Reading an antibody interface with a bacterial DUF2249 protein

The starting design is an antibody Fv that sits against a largely helical face of a bacterial DUF2249 domain-containing protein. Its structure and those of its variants are computed, and each mutation's effect is judged from how a predictive model rates the interface, with nothing measured.

Target: MTTSFAATVNATEYPPHLKHKVIFETFDGLKAGEAMLLVNDHDPMPLHYQFELERPGIYEWEYIEKGPEWFRIRIGRIDGSSANA

Starting design: VH: EVQLQESGPSLVKPSQTLSLTCSVTGDSVSSGGWSWIRKFPGNKLEYMGYITSNGNTFYHPSLKSRISITRDTSKNQYYLQLNSVTTEDTATYYCASISNGVWGAGTTVTVSS VL: DIVLTQSPATLSVTPGDSVSLSCRASQSVDDLLHWYQQKSHESPRLLIKYASESLSGIPSRFSGSGSGTDFTLSINSVETEDFGMYFCQQVGGWPLTFGGGTKLEIK

This is the structural model for those sequences.
Amino acid sequence: MTTSFAATVNATEYPPHLKHKVIFETFDGLKAGEAMLLVNDHDPMPLHYQFELERPGIYEWEYIEKGPEWFRIRIGRIDGSSANA
Amino acid sequence: EVQLQESGPSLVKPSQTLSLTCSVTGDSVSSGGWSWIRKFPGNKLEYMGYITSNGNTFYHPSLKSRISITRDTSKNQYYLQLNSVTTEDTATYYCASISNGVWGAGTTVTVSS
Amino acid sequence: DIVLTQSPATLSVTPGDSVSLSCRASQSVDDLLHWYQQKSHESPRLLIKYASESLSGIPSRFSGSGSGTDFTLSINSVETEDFGMYFCQQVGGWPLTFGGGTKLEIK
């Protein structure tokens, strides 16, 4: 199983004004090929849009669990210089 | 620099499907996220939805049953399809780059018998 | 849906005046608010992202401030090229929403 995560962020543990900052700082700390696990109590569609705005082409977004009570998303860091395998 | 251009019919009859194309130059449609936005008469804007660099789509809840956003990376284009239109869908339709903050000039679509 | 209320609806000024445009959200969007400009016969363009973040290529006379529910776009010494529509967009909640706009026009 290759689903280990370099970091985990449970967004429900943070006040609203810190969620965006914590998530992006955590993502920015990932090395290419690493991933973080985001845990949330609702589908974070605005966050996905924010990733398209701020980190186009360098992230992956994969639902591990898609509700109804919990959403768990793998957010991966892509190595933009890597050849396709 | 990225440029976007909408194309499609200016007149569509009620109950038909509205199909619009956004042609992108200066950037790859596969490397970023792309939106469709419309402006109604009276200047109200509605964010219709977007397609991500990963190919995922996200739609306004009021349109979810009748909207589709797709892309063709070989043509560097992305598309809006809006089914079962009514006169309330009359608007100017814009395509837009999420990451660049750049919109097309818009295309006015009238839904009328 | 998060409602964005912009005021005033129209602002008539003489070039050289300094002005402030208001955007108020029905619930907190933190700093997740953008400002756009649309001049007559032009495409909209992004002026300010995340309430106050300046962008390359945008004149420094444009600035943004605020967080939570109350946001301001300021234009220091309006130039004739600045007349047009200004609207805010929140990107903190789904669906994403826009304000109704402020028209900046010559007095």
């Amino acid at each position: 199983m290759t689903t280990s995560f370099a970091a985990t962020v449970n967004a429900t543990e943070y006040p609203p004004h810190l969620k965006h900052k914590v998530i992006f700082e955590t993502f920015d700390g990932l090395k290419a090929g690493e991933a973080m696990l985001l845990v949330n109590d609702h589908d974070p569609m605005p966050l996905h849009y924010q990733f398209e705005l701020e980190r186009p082409g360098i992230y992956e977004w994969e639902y591990i669990e898609k509700g109804p009570e919990w959403f768990r998303i793998r957010i991966g860091r892509i190595d933009g210089s890597s050849a396709n395998a | 620099e990225v440029q976007l251009q909408e194309s499609g019919p200016s007149l569509v009859k009620p109950s038909q499907t509205l199909s619009l194309t956004c042609s992108v130059t200066g950037d790859s449609v596969s490397s970023g996220g792309w939106s469709w936005i419309r402006k109604f008469p009276g200047n109200k804007l509605e964010y219709m939805g977007y397609i991500t660099s990963n190919g995922n789509t996200f739609y306004h809840p009021s349109l979810k049953s009748r909207i589709s956003i797709t892309r063709d990376t070989s043509k560097n284009q992305y598309y809006l399809q809006l089914n079962s239109v009514t006169t309330e869908d009359t608007a100017t339709y814009y395509c837009a780059s999420i990451s660049n903050g750049v919109w097309g000039a818009g295309t006015t679509v009238t839904v009328s018998s | 849906d998060i409602v964005l209320t912009q005021s005033p609806a129209t602002l008539s000024v003489t070039p050289g005046d300094s002005v402030s445009l208001s955007c108020r959200a029905s619930q907190s969007v933190d700093d997740l608010l953008h400002w756009y400009q649309q001049k007559s016969h032009e495409s909209p363009r992004l002026l300010i992202k995340y309430a106050s973040e300046s962008l390359s290529g945008i004149p420094s006379r444009f600035s943004g401030s605020g967080s939570g529910t109350d946001f301001t776009l300021s234009i220091n010494s309006v130039e004739t090229e600045d007349f047009g529509m200004y609207f805010c967009q929140q990107v903190g909640g789904w669906p994403l929403t826009f304000g109704g706009g402020t028209k900046l026009e010559i007095k």

Heavy- and light-chain residues carry the prefixes H: and L:, while target residues have none, so H48 is a target histidine. Numbering is sequential along each chain.

H:Y47, H:Y50, H:I98, L:V91 and L:L96 gather around the target's Y49. Nearby, E52 hydrogen-bonds to the backbone of H:G33 and to both backbone and side chain of H:S53. The light chain reaches M45 and P46 through L:W94, and L53 and E54 through L:Y50. This design is the first running best.

What happens with H:N54G in CDR-H2 and L:W94Y in CDR-L3? The design ranks about the same, and neither mutation is kept. H:N54 only grazes the target, so glycine gives up little, while tyrosine covers M45 and P46 as tryptophan does. Either aromatic ring seems to suit this nonpolar patch.

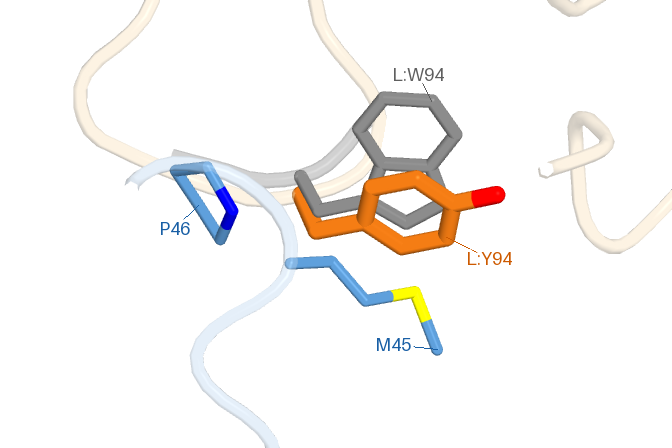
L:W94Y beside M45 and P46, with the old side chain gray, the new one orange and target residues blue. Only one of the repeated predictions is pictured each time, with dashes for its possible hydrogen bonds; the description keeps to bonds found in a majority of the models.

How does H:T52S in CDR-H2 fare? It ranks higher and becomes the running best. Threonine rests against H48 and E52, which serine only brushes. H:Y50 now lies against H48 and hydrogen-bonds to it, giving up its bond to the M45 backbone, while H:N56 leaves H48. Removing a methyl group may let the neighbours settle more comfortably.

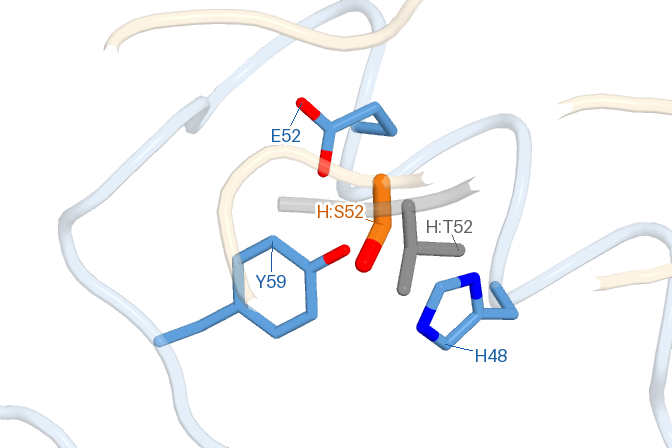
H:T52S with H48, E52 and Y59.

What about H:G33D in CDR-H1? The design ranks far lower and cannot be placed reliably on the target. Glycine bonds to E52 through its backbone, so an added side chain probably crowds this close approach, and a negative one may also repel the glutamate.

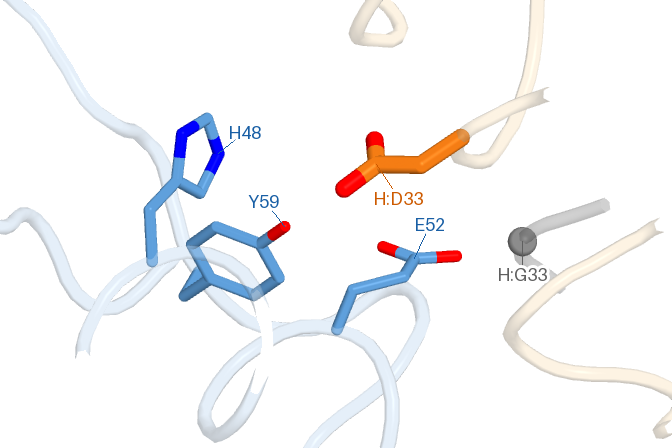
H:G33D with H48, E52 and Y59.

What does H:I98G do in CDR-H3? The modelled interface deteriorates sharply, leaving no dependable pose. Isoleucine fits against Y49, E52 and L53, and removing its side chain likely leaves a hollow at the centre of the interface.

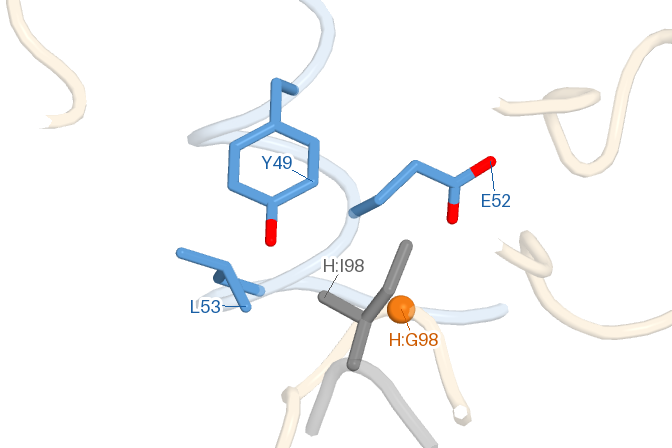
H:I98G with Y49, E52 and L53.

How does H:S53N in CDR-H2 compare? It ranks lower. The backbone bond to E52 survives, but asparagine does not reproduce serine's side-chain bond, and H:Y50 no longer rests against H48. Polarity alone is apparently not enough here.

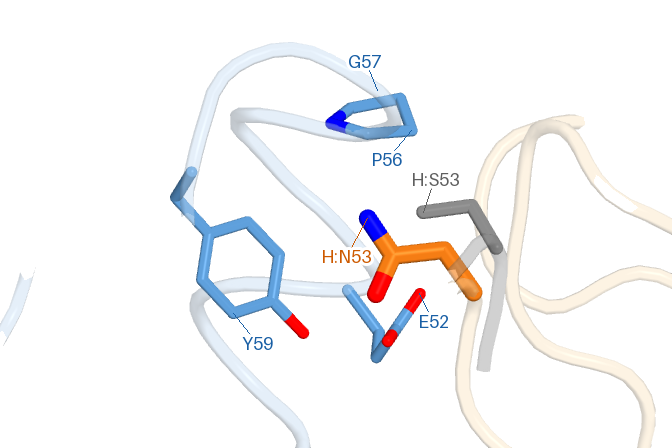
H:S53N with E52, P56, G57 and Y59.

What follows from pairing H:I98M with L:W94Y? The modelled interface deteriorates. Methionine keeps Y49 and E52 but loses L53, while tyrosine again covers M45 and P46. The lost hydrophobic contact is the likelier cause, though the pairing leaves that unproven.

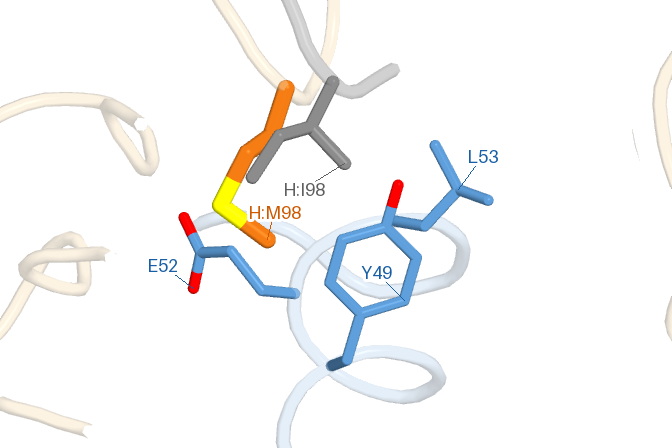
H:I98M with Y49, E52 and L53.

And H:G33H together with L:Y50E in CDR-L2? This design ranks far lower, with its placement uncertain. Histidine adds bulk where glycine approaches E52. Glutamate replaces a tyrosine that lies against L53 and bonds to E54, potentially setting like charges together. Either mutation could be responsible.

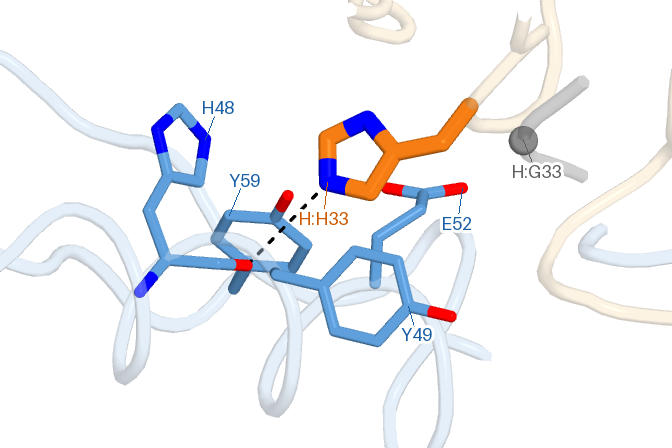
H:G33H with H48, Y49, E52 and Y59.

Where do L:D30Y in CDR-L1 and L:V91H in CDR-L3 lead? They lead to a lower rank. Histidine keeps valine's contact with Y49 and backbone bond to Q50, and leans on Q50 as well. However, tyrosine retains only P16 of aspartate's P16 and H17 contacts, and L:L32 loses H20. The larger residues may unsettle this edge.

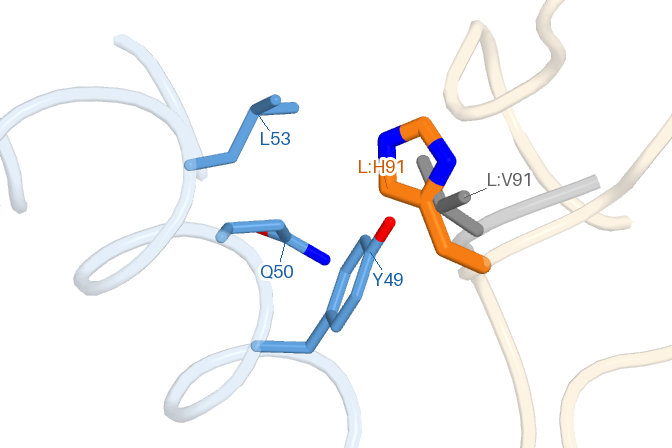
L:V91H with Y49, Q50 and L53.

What is the effect of H:Y50M in CDR-H2 with L:W94R? The modelled interface deteriorates greatly, and no reliable arrangement emerges. One aromatic ring is taken from H48 and Y49, along with its hydrogen bonds, and another from M45 and P46. Flexible chains, one of them charged, probably cover these surfaces poorly, but their effects cannot be separated.

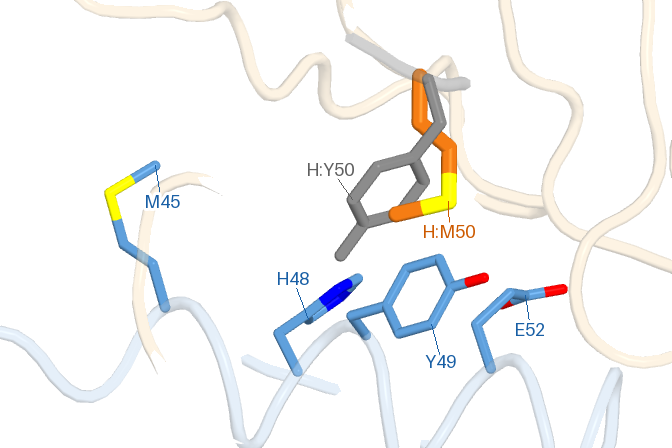
H:Y50M laid onto the earlier design's pose, with M45, H48, Y49 and E52.

How do H:S53Y and H:F58Y, both in CDR-H2, work out? The design ranks far higher, and both enter the running best. H:Y53 loses serine's side-chain bond to E52 but keeps the backbone bond, lays its ring against E52 and Y59, and bonds to the W61 backbone. H:Y58 preserves phenylalanine's contacts with M45 and H48 while adding hydrogen bonds to H48 and Y63.

Around them, H:N54 bonds to the W61 backbone, H:S52 settles against H48, H:Y50 switches a bond from H48 back to the M45 backbone, and L:L32 leaves Q50. Extending the interface onto the target's strand plausibly explains the gain, though neither tyrosine can claim it alone.

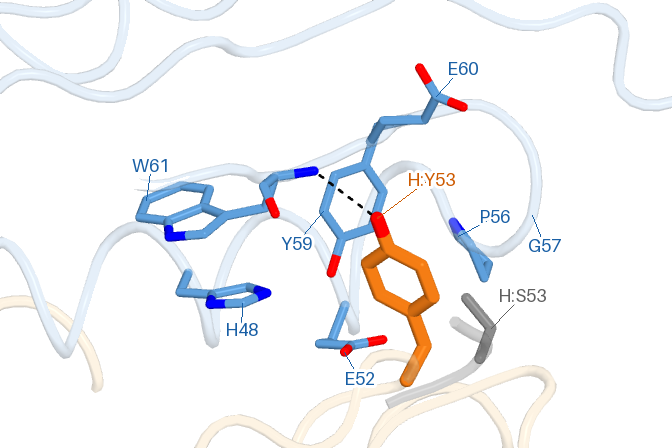
H:S53Y with H48, E52, Y59 and W61.

What comes of H:Y50F? The modelled interface improves, making this the running best. The ring stays against H48 and Y49, while the hydrogen bonds to the M45 and Y49 backbones vanish. The contacts do not explain the gain, although a partly buried hydroxyl can cost more in lost hydration than its bonds repay.

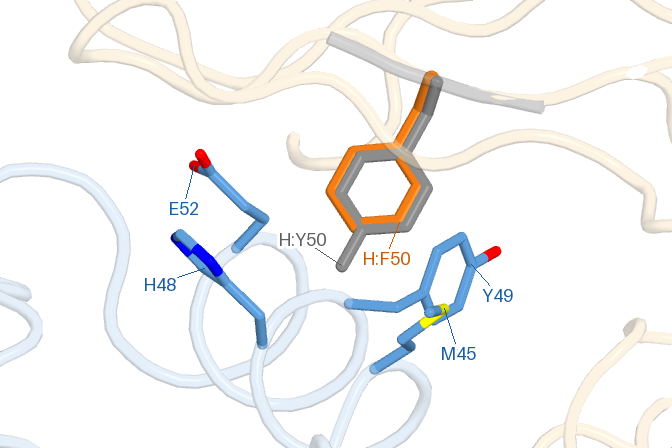
H:Y50F with M45, H48, Y49 and E52.

How about H:G32E in CDR-H1 with L:L96V in CDR-L3? The pair ranks lower. Position 32 only skims E52 either way, but now brings a negative charge near it, and valine falls short of Y49, which leucine reaches. Both could contribute.

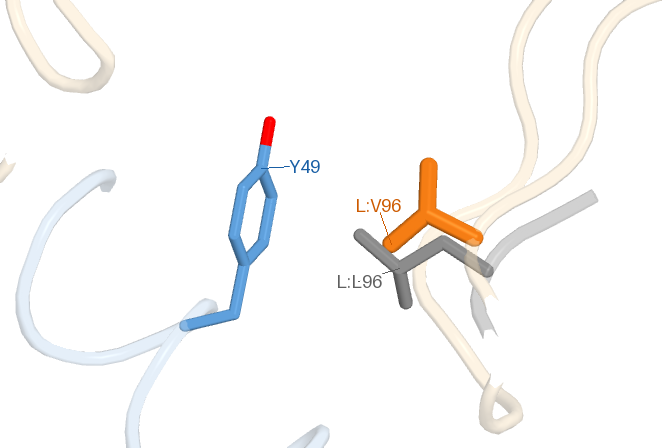
L:L96V with Y49.

What if H:G33P is combined with H:N54S? The design ranks far lower and has no trustworthy pose. Proline lacks the backbone NH that glycine can offer E52, and serine may miss asparagine's bond to the W61 backbone. Earlier results at position 33 point toward proline, without isolating it.

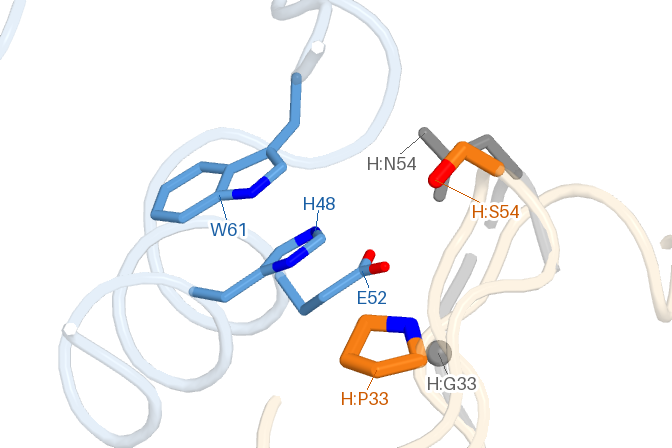
H:G33P and H:N54S laid onto the earlier design's pose, with H48, E52 and W61.

What do H:G32I and H:S52P bring? The ranking is essentially unchanged, so the running best stays. Isoleucine only brushes E52 and P56, while proline keeps serine's contact with H48 and adds E52. Position 52 appears not to need a hydroxyl.

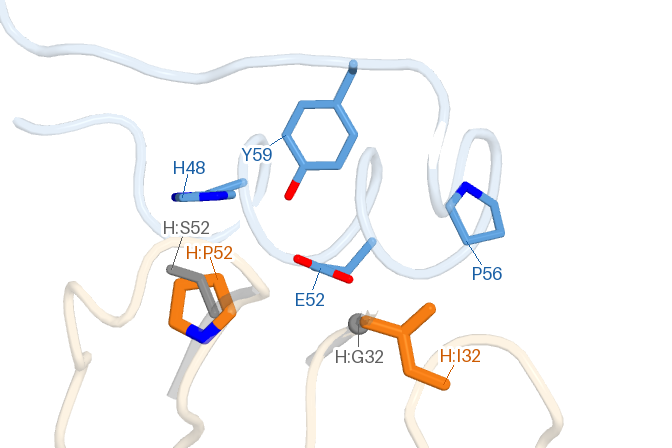
H:S52P and H:G32I with H48, E52, P56 and Y59.

How does the design respond to H:G33R with L:G93E in CDR-L3? It ranks far lower, and its placement becomes unreliable. L:G93 has only a glancing contact with P46, and glutamate's effect there is unknown. Arginine could in principle pair with E52, yet every design replacing H:G33 fares badly, which suggests that room matters more than charge.

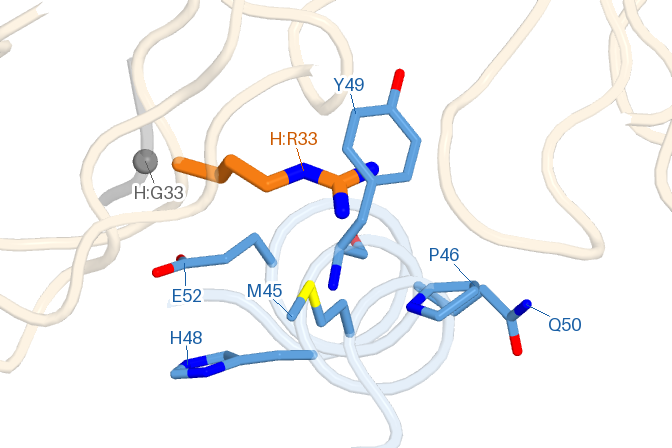
H:G33R laid onto the earlier design's pose, with H48, Y49 and E52.

What does H:Y53L change? The modelled interface deteriorates markedly. Leucine keeps the backbone bond to E52 but loses the ring's contacts with E52 and Y59 and the bond to W61. This lone mutation shows that tyrosine matters here, probably by combining reach, a flat surface and a polar tip.

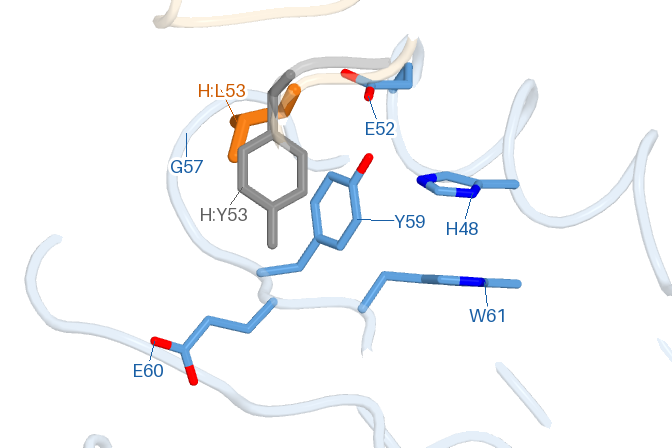
H:Y53L with E52, Y59 and W61.

What results from H:S35I in CDR-H1 with H:S52G? The design ranks lower. Isoleucine, like serine, hardly reaches Y49, and glycine loses the contact with H48. H:Y58 gains a bond to W61, but this apparently cannot offset a looser loop or added bulk at position 35.

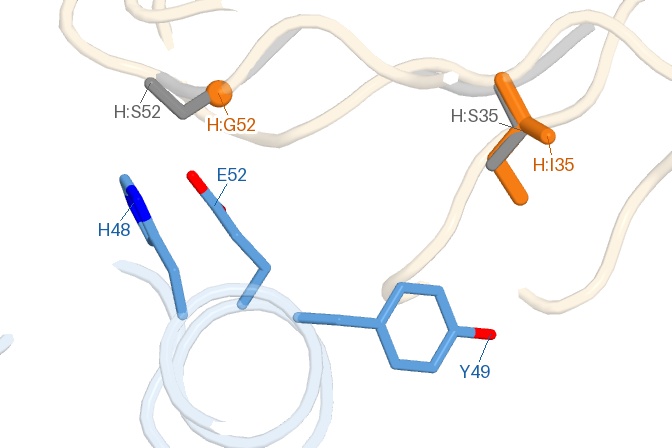
H:S52G and H:S35I with H48, Y49 and E52.

The best design overall carries H:Y50F, H:T52S, H:S53Y and H:F58Y, all in CDR-H2. It ranks far higher than the start, and its interface is predicted with confidence.

Final design: VH: EVQLQESGPSLVKPSQTLSLTCSVTGDSVSSGGWSWIRKFPGNKLEYMGFISYNGNTYYHPSLKSRISITRDTSKNQYYLQLNSVTTEDTATYYCASISNGVWGAGTTVTVSS VL: DIVLTQSPATLSVTPGDSVSLSCRASQSVDDLLHWYQQKSHESPRLLIKYASESLSGIPSRFSGSGSGTDFTLSINSVETEDFGMYFCQQVGGWPLTFGGGTKLEIK

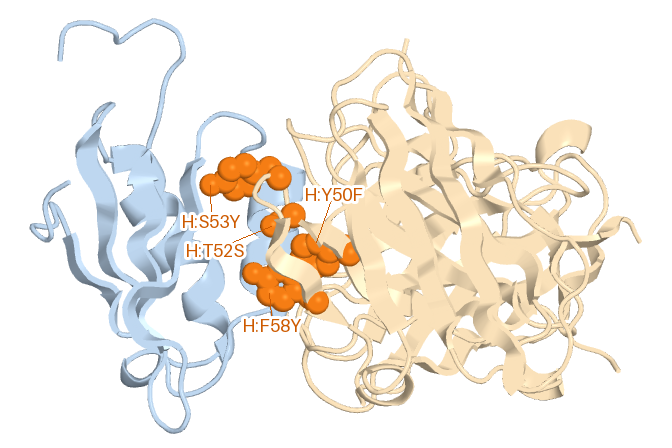
The final complex, with the target pale blue, the binder pale orange and side chains that differ from the start as orange spheres.

For this target, the predictions favor a nonpolar surround for Y49, with phenylalanine at H:50, isoleucine at H:98 reaching L53, and probably leucine at L:96. They favor glycine at H:33, whose backbone meets E52, and a compact residue such as serine at H:52 beside H48. Tyrosines at H:53 and H:58 extend the interface to Y59, W61 and Y63. On less direct evidence, an aromatic ring suits L:94 over M45 and P46, and tyrosine suits L:50 beside L53 and E54.

The predictions argue against replacing H:G33, stripping the side chain from H:98, or putting asparagine or leucine at H:53. Designs that add acidic residues near E52 or E54 also rank lower, though charge is never tested apart from shape. Close fit appears to matter most, with hydroxyls favored at the rim of the interface over its centre.